Interviewer: How does a nanobody hold on to a surface that mixes acidic side chains, which are costly to strip of water, with hydrophobic groups and exposed backbone? That is the problem posed by this site on a YprB ribonuclease H-like domain-containing protein.

The target sequence, possibly a single domain, is: MDIETTGFIGRSYPTVVGIAVDFPGDWFVEQLVGADITADAIRHVLEGVTTVYTFNGAGFDLPYLAWKPGVDLRRSLDHRDLMQWCRRAGLRGGLKRIEKSLGIQRSLPDVDGYDAVLLWQKYINEQSKDALDLLLEYNRADVENLYVLRNMLEGNHNWR

The starting nanobody, numbered sequentially rather than by an antibody scheme, is: QVQLQESGGGLVQAGGSLRLSCAASGTISSFSATGWYRQAPGKEREFVATIYRGGNLFYADSVKGRFTISRDNAKNTVYLQMNSLKPEDTAVYYCAVGKYIFIYNPELADYWGQGTQVTVSS

The two are predicted to dock like this:
């Protein structure tokens, strides 16, 4: 799971919630956008899920969602923070640095979190569907790479 | 491109039942959401029910326990079984699909049907 927001807790709101959902023999990314980011919508995407994986979600994503829209996933799910797991495995830095060290390819390598805020603003102020689509592709790239990273950490006994 | 066509609407007395169908011209099972919306005269289009790609179901509180959404992937068809109908359920019912989840934000849907009228008399 990875979220996009207009800023930090206090004077912001969430813009995208992306979740890679596991099923028998398949997986895919589900994305909630803007006004659809409600506690009930998030719970329904996570129906039947027992564990959620994030990168620094203990420090940001989970406290953020508990604040707005008011769903505290820490109370209902087991949480595995891949940033903490990477640190224990000797993998240092932010997600992009760890991806490079593990050979994980990134879609949209030139788009960052500041660009994501600007893309949302362009969607809202100019009704740019193309800006929204690019924001959602950026969020999807992060979520897909978290799924790959989780699988690599689980598949390597030395990193468990 | 996907074309959606609703059918099964009509006039029914309060307490009655209707089954709506939404036939798609292409594969809909790969979309993140397939759903039903409704619009009464002078009101905004409102969410009724959705089925997620993974099969999870989500309903508006006003229809929960009375309506059932289902999908037949082999027929590229989505259904809305409406039971215990009330006059306030009178609306044009639309099906929609989208590559993103869309609930309270129908502008995110990629394709819409033309709608089918449901009229519930008291």
């Amino acid at each position: 799971m990875d979220i996009e927001t207009t800023g930090f807790i206090g004077r912001s709101y969430p813009t995208v919630v992306g979740i890679a959902v596991d099923f028998p023999g398949d997986w895919f990314v589900e994305q909630l956008v803007g006004a659809d980011i409600t506690a009930d919508a998030i719970r329904h995407v996570l129906e039947g899920v027992t564990t959620v994986y994030t990168f620094n979600g203990a420090g940001f994503d989970l406290p953020y969602l508990a604040w707005k829209p008011g769903v505290d996933l820490r109370r209902s799910l087991d949480h595995r923070d891949l940033m903490q797991w990477c640190r224990r495995a000797g993998l240092r830095g932010g997600l992009k640095r760890i991806e490079k060290s593990l050979g994980i390819q990134r879609s949209l390598p030139d788009v960052d979190g500041y660009d994501a805020v600007l893309l949302w603003q362009k969607y809202i102020n100019e009704q740019s569907k193309d800006a929204l689509d690019l924001l959602l592709e950026y969020n999807r790239a992060d979520v897909e790479n978290l799924y790959v990273l989780r699988n690599m950490l689980e598949g390597n006994h030395n990193w468990r | 491109q996907v074309q959606l066509q609703e059918s099964g609407g009509g006039l029914v007395q309060a307490g009655g039942s209707l089954r709506l169908s939404c036939a798609a011209s292409g594969t809909i099972s790969s979309f993140s959401a397939t759903g039903w919306y409704r619009q009464a005269p002078g009101k905004e289009r409102e969410f009724v029910a959705t089925i997620y790609r993974g099969g999870n179901l989500f309903y508006a509180d006003s229809v929960k326990g009375r309506f059932t959404i289902s999908r037949d992937n082999a027929k590229n068809t989505v259904y809305l079984q409406m039971n215990s109908l009330k006059p306030e359920d009178t609306a044009v019912y639309y099906c929609a699909v989208g590559k993103y989840i869309f609930i309270y934000n129908p502008e995110l849907a990629d394709y819409w049907g033309q709608g089918t009228q449901v009229t519930v008399s008291s």

Designer: All structures and binding effects here are computed predictions, not measurements. The binder's CDR1 reaches the target's strand residue Glu30, CDR2 spans Phe28 and the helix carrying His44, and CDR3 follows the strand to the Asp36 loop and nearby helices.

Interviewer: What does L57T do in the first round?

Designer: Predicted affinity increases, and this becomes the current lead. Leu57 in CDR2 only grazes the target's His44 and Glu47, and threonine grazes His44 alone. The binder's Asn105 gains a hydrogen bond to Asp36, but such distant change doesn't clearly explain the result.

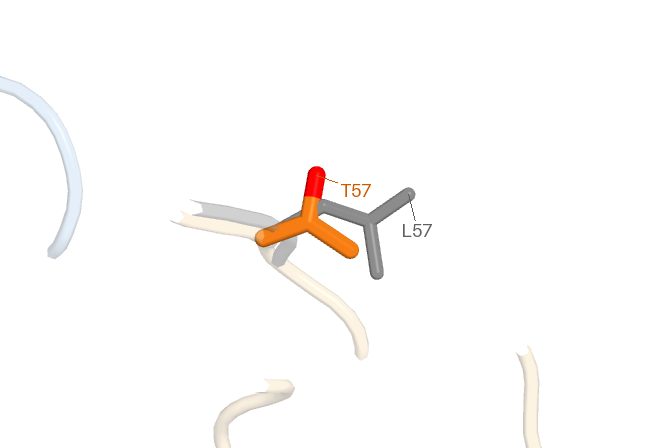
L57T, with the old side chain gray and the new one orange; target residues, blue in close-ups, are too distant to appear here. Each close-up shows one of several predicted models, with close polar atoms joined by dashes; the description keeps to bonds found in a majority of the models.

Interviewer: And S32P, in CDR1?

Designer: Computed binding goes down sharply. Ser32 hydrogen-bonds to the target's Glu30, whereas proline merely brushes Val29 and Glu30. Proline has no donor for a carboxylate and also constrains the backbone, and either could matter.

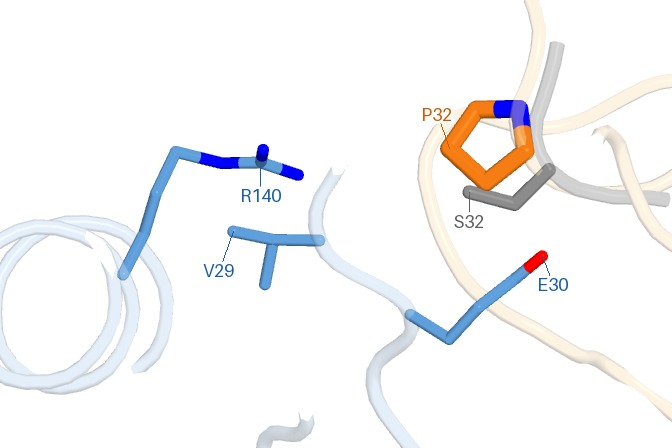
S32P beside the target's Val29, Glu30 and Arg140.

Interviewer: How does Y104Q fare in CDR3?

Designer: It is disfavored by the calculation. Both residues bond to the target's Asp36 through their backbone, but neighboring Asn105 loses its packing against Asp36. The aromatic ring may help seat this loop.

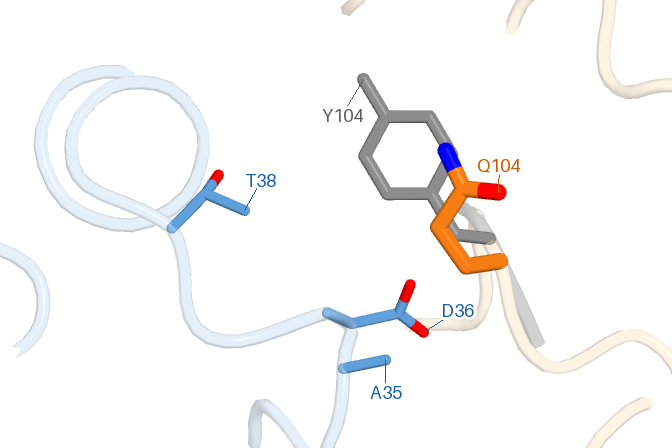
Y104Q near the target's Ala35, Asp36 and Thr38.

Interviewer: What about T57S?

Designer: Predicted affinity is essentially unchanged, and the lead keeps Thr57. Either residue only skims the target's His44, so threonine's methyl group seems dispensable.

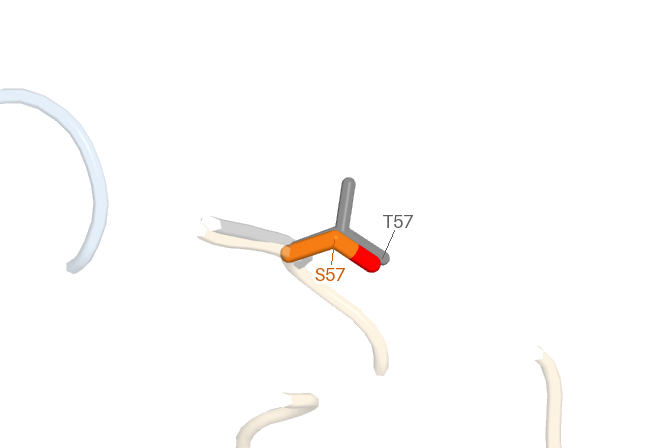
T57S, with no target residue close enough to draw.

Interviewer: What happens with R53Q in CDR2?

Designer: Predicted affinity decreases. Glutamine rests against the target's Phe28, as arginine does, and adds a backbone hydrogen bond to Glu30. However, the binder's Ser32 trades its Glu30 bond for one to the Val29 backbone. Removing a positive charge near the target's Asp26 and Glu30 may also cost something.

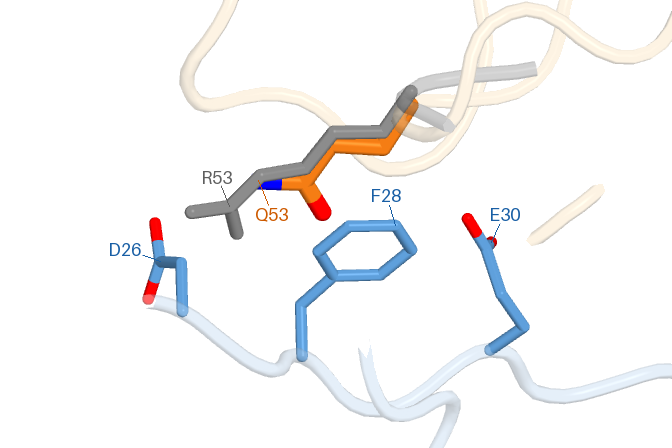
R53Q with the target's Asp26, Phe28 and Glu30.

Interviewer: And S32L?

Designer: The predicted effect is strongly negative. The variant cannot be placed reliably on the target, so its contacts are unknown. Like proline, leucine lacks the hydroxyl that serine offers the target's Glu30, suggesting a need for a small donor.

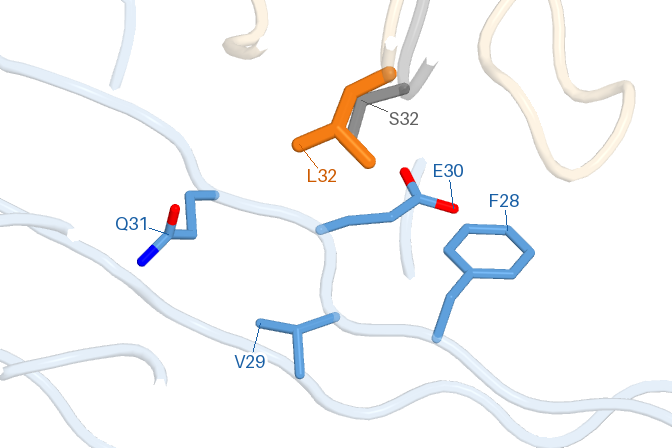
S32L beside the target's Phe28, Val29, Glu30 and Gln31.

Interviewer: What does I103R do in CDR3?

Designer: Predicted affinity is much lower, and no dependable binding arrangement emerges. Ile103 bonds to the target's Asp36 through its backbone. Arginine might seem a natural partner for aspartate, but a compact hydrophobic side chain may be what holds that backbone in place.

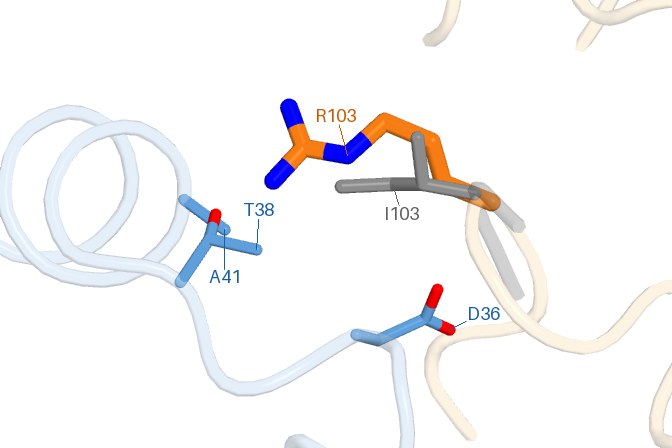
I103R, laid onto the earlier design's pose, near the target's Asp36, Thr38 and Ala41.

Interviewer: And next door, F102N?

Designer: Computed binding goes down steeply, again leaving the complex uncertain. Phe102 makes only glancing contact with the target's Asp36, so direct contacts don't explain this. Its ring may support the shape of CDR3.

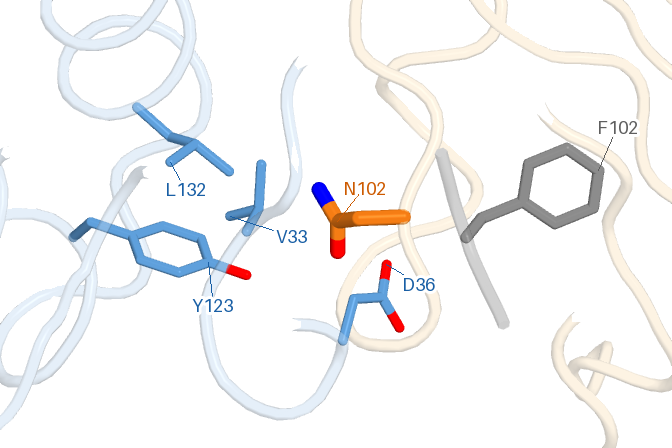
F102N amid the target's Val33, Asp36, Tyr123 and Leu132.

Interviewer: How does N105R turn out?

Designer: It is heavily disfavored by the calculation. Asn105 hydrogen-bonds to the target's Asp36 and the Val33 backbone. Arginine loses those bonds, instead lying against Ala35, Asp36 and Tyr123 and hydrogen-bonding to that tyrosine. The short amide apparently fits a geometry that the longer chain overshoots.

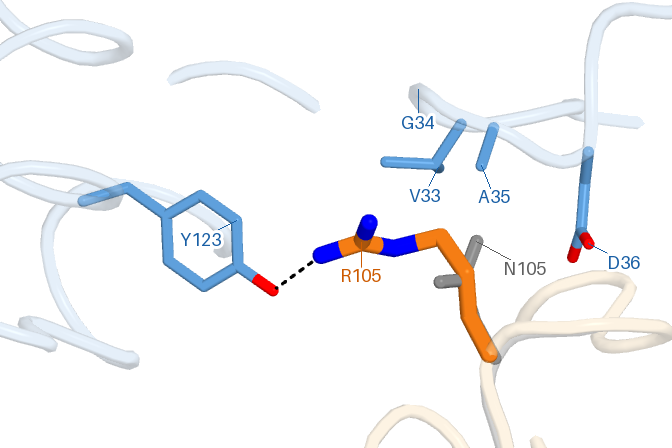
N105R with the target's Val33, Ala35, Asp36 and Tyr123.

Interviewer: Back in CDR2, what about R53I?

Designer: Predicted affinity decreases greatly. Isoleucine keeps contact with the target's Phe28 and gains a backbone bond to Glu30, while the binder's Ser32 loses its Glu30 bond, much as with glutamine. Covering Phe28 is apparently not enough.

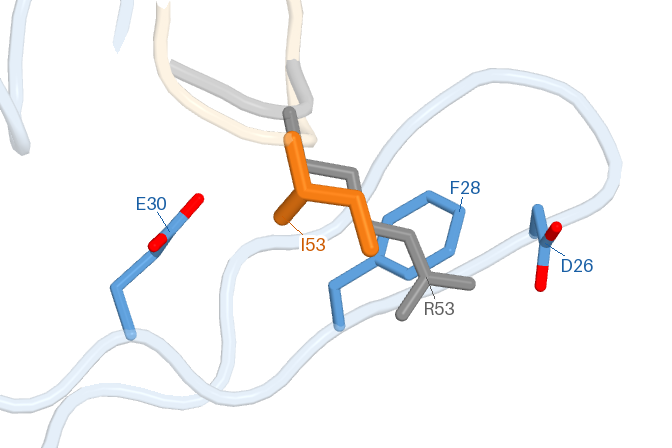
R53I near the target's Asp26, Phe28 and Glu30.

Interviewer: What is the effect of F58I?

Designer: The predicted effect is very negative. Phe58 in CDR2 lies across the target's Asp40 and His44, while isoleucine reaches only His44. The binder's Asn56 also settles against His44, but probably cannot replace a broad ring covering the helix.

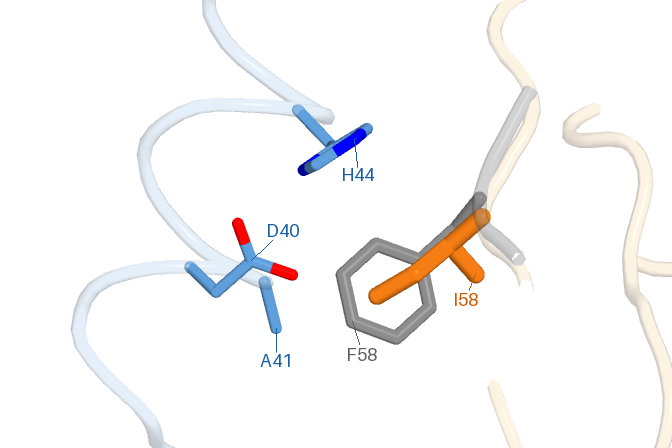
F58I facing the target's Asp40, Ala41 and His44.

Interviewer: And R53N?

Designer: Predicted affinity is far lower, with no trustworthy placement to show whether contact with the target's Phe28 survives. All the replacements remove arginine's charge and shorten the side chain. Glutamine, the longest, suffers least, so both reach and charge plausibly count.

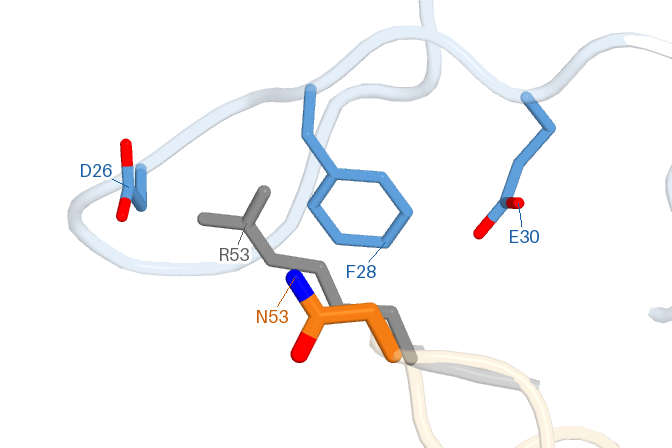
R53N alongside the target's Asp26, Phe28 and Glu30.

Interviewer: What does G54T do?

Designer: Computed binding goes up, and Thr54 joins Thr57 in the lead. Glycine at this CDR2 position scarcely meets the target's Phe23, Phe28 and Glu30. Threonine nestles against Val21, Phe23 and Phe28, probably filling vacant space over these hydrophobic strand residues. The binder's Asn56 also gains a hydrogen bond to the Glu47 backbone, and its Tyr104 gains contact with Ala35.

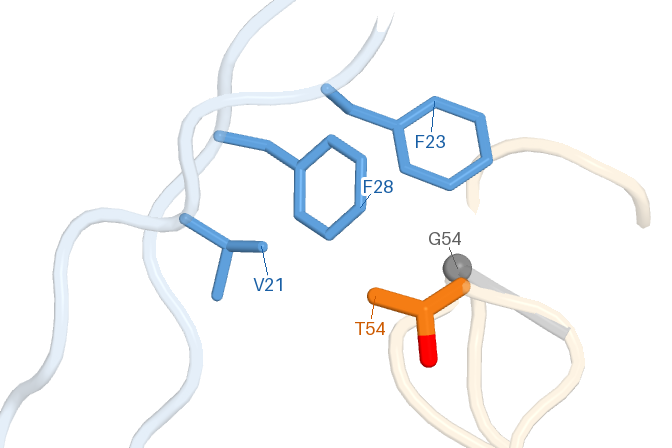
G54T with the target's Val21, Phe23 and Phe28.

Interviewer: And N56T, in the same loop?

Designer: Predicted affinity decreases substantially. Asn56 hydrogen-bonds to the target's backbone at His44 and Glu47. Threonine leans on His44 and bonds to Glu47, but those backbone links disappear. Although the binder's Tyr104 gains packing against Asp36, its Tyr52, Phe58 and Ile101 lose contact with Val45, Asp40 and Glu30, respectively. The amide seems to anchor CDR2 at the helix's end.

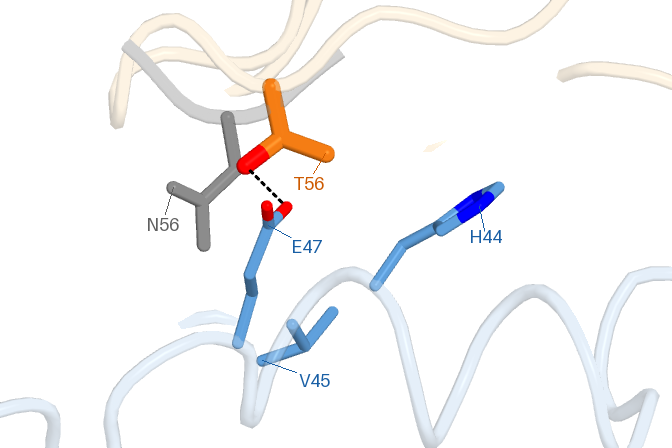
N56T beside the target's His44, Val45 and Glu47.

Interviewer: How does Y52F compare?

Designer: It is favored by the calculation, and the lead takes up Phe52. Both rings sit against the target's His44 and Val45, and the binder's Asn105 loses packing against Asp36, so the contacts don't explain the gain. Tyrosine's hydroxyl shows no bond to the target, and removing it may avoid burying an unpaired polar group.

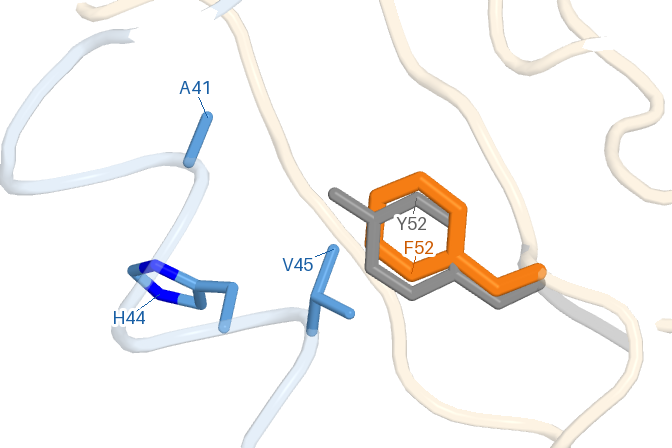
Y52F near the target's Ala41, His44 and Val45.

Interviewer: What does F58I do in this new background?

Designer: Computed binding again goes down markedly. Phe58 now covers the target's Asp40, Ala41 and His44, and isoleucine misses Asp40. The binder's Ile101 gains a backbone-to-backbone bond with Gln31, but its Asn56 loses a bond to the Val45 backbone and its Tyr104 leaves Ala35. The ring's breadth seems to matter in both backgrounds.

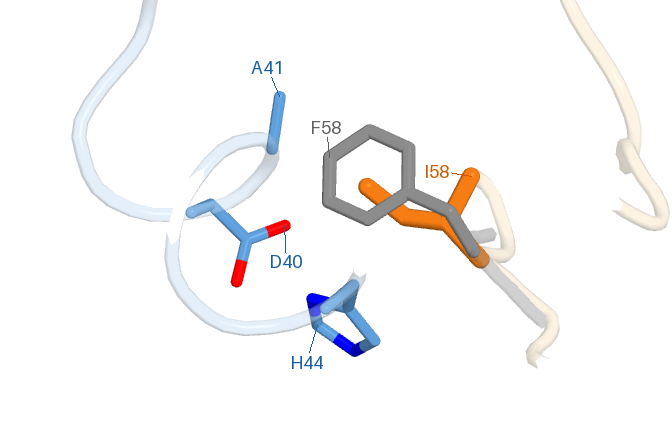
F58I in the updated lead, with the target's Asp40, Ala41 and His44.

Interviewer: And I103N?

Designer: Predicted affinity is lower. Asparagine keeps the backbone bond to the target's Asp36 but loses isoleucine's packing against it. The binder's Arg53 and Ile101 gain backbone bonds to Glu30 and Gln31, while its Tyr104 loses Ala35 and its Glu107 loses a hydrogen bond to Tyr123. As with arginine, a polar side chain seems to support this loop less well.

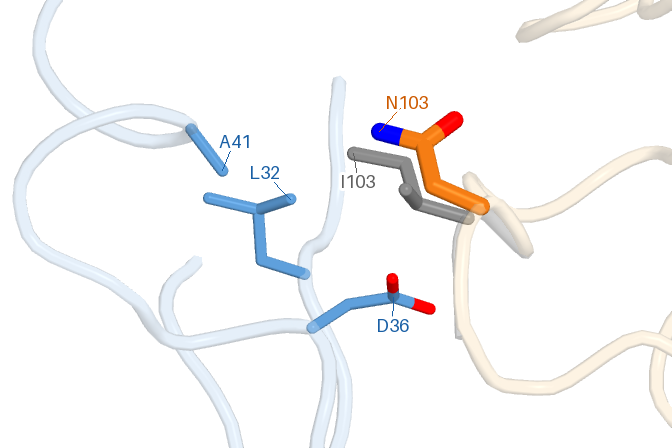
I103N near the target's Leu32, Asp36 and Ala41.

Interviewer: Which design comes out best overall?

Designer: The one carrying Y52F+G54T+L57T, with all its substitutions in CDR2. Its predicted affinity is much higher than the starting design's, and its modelled interface is confident.

Its sequence is: QVQLQESGGGLVQAGGSLRLSCAASGTISSFSATGWYRQAPGKEREFVATIFRTGNTFYADSVKGRFTISRDNAKNTVYLQMNSLKPEDTAVYYCAVGKYIFIYNPELADYWGQGTQVTVSS

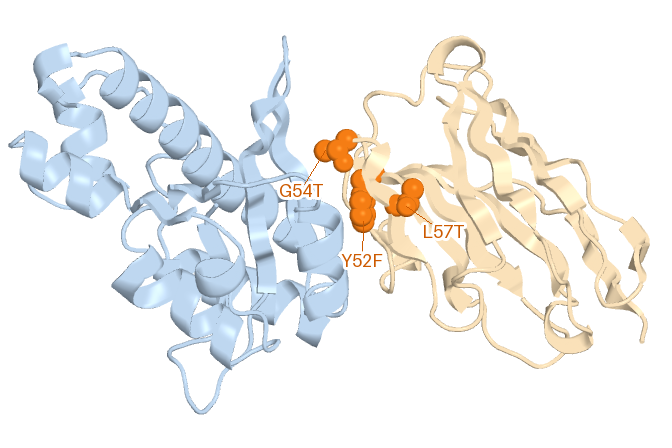
The whole final complex, with the target pale blue, the binder pale orange and side chains that differ from the start as orange spheres.

Interviewer: So what does this target want from a binder?

Designer: The predictions favor a small donor at binder position 32 for the target's Glu30, and a long cation at 53, where arginine lies against Phe28 and forms a salt bridge with Asp26 in the final model. They favor threonine at 54 over the hydrophobic strands, phenylalanines at 52 and 58 against the His44 helix, and asparagine at 56 for the backbone at that helix's end. Position 57 accepts threonine or serine.

In CDR3, they favor keeping Phe102, Ile103 and Tyr104 around the target's Asp36, with Asn105 bonding to that aspartate and the Val33 backbone. The binder's Tyr100, Ile101, Glu107 and Leu108 also contribute contacts, though no round tests them.

The calculations argue against removing the hydroxyl at 32, shortening and neutralizing Arg53, replacing the amide at 56 or the ring at 58, and making positions 102 to 104 more polar. They also disfavor arginine at 103 or 105, so a nearby acid on the target is not reason enough to add a positive charge.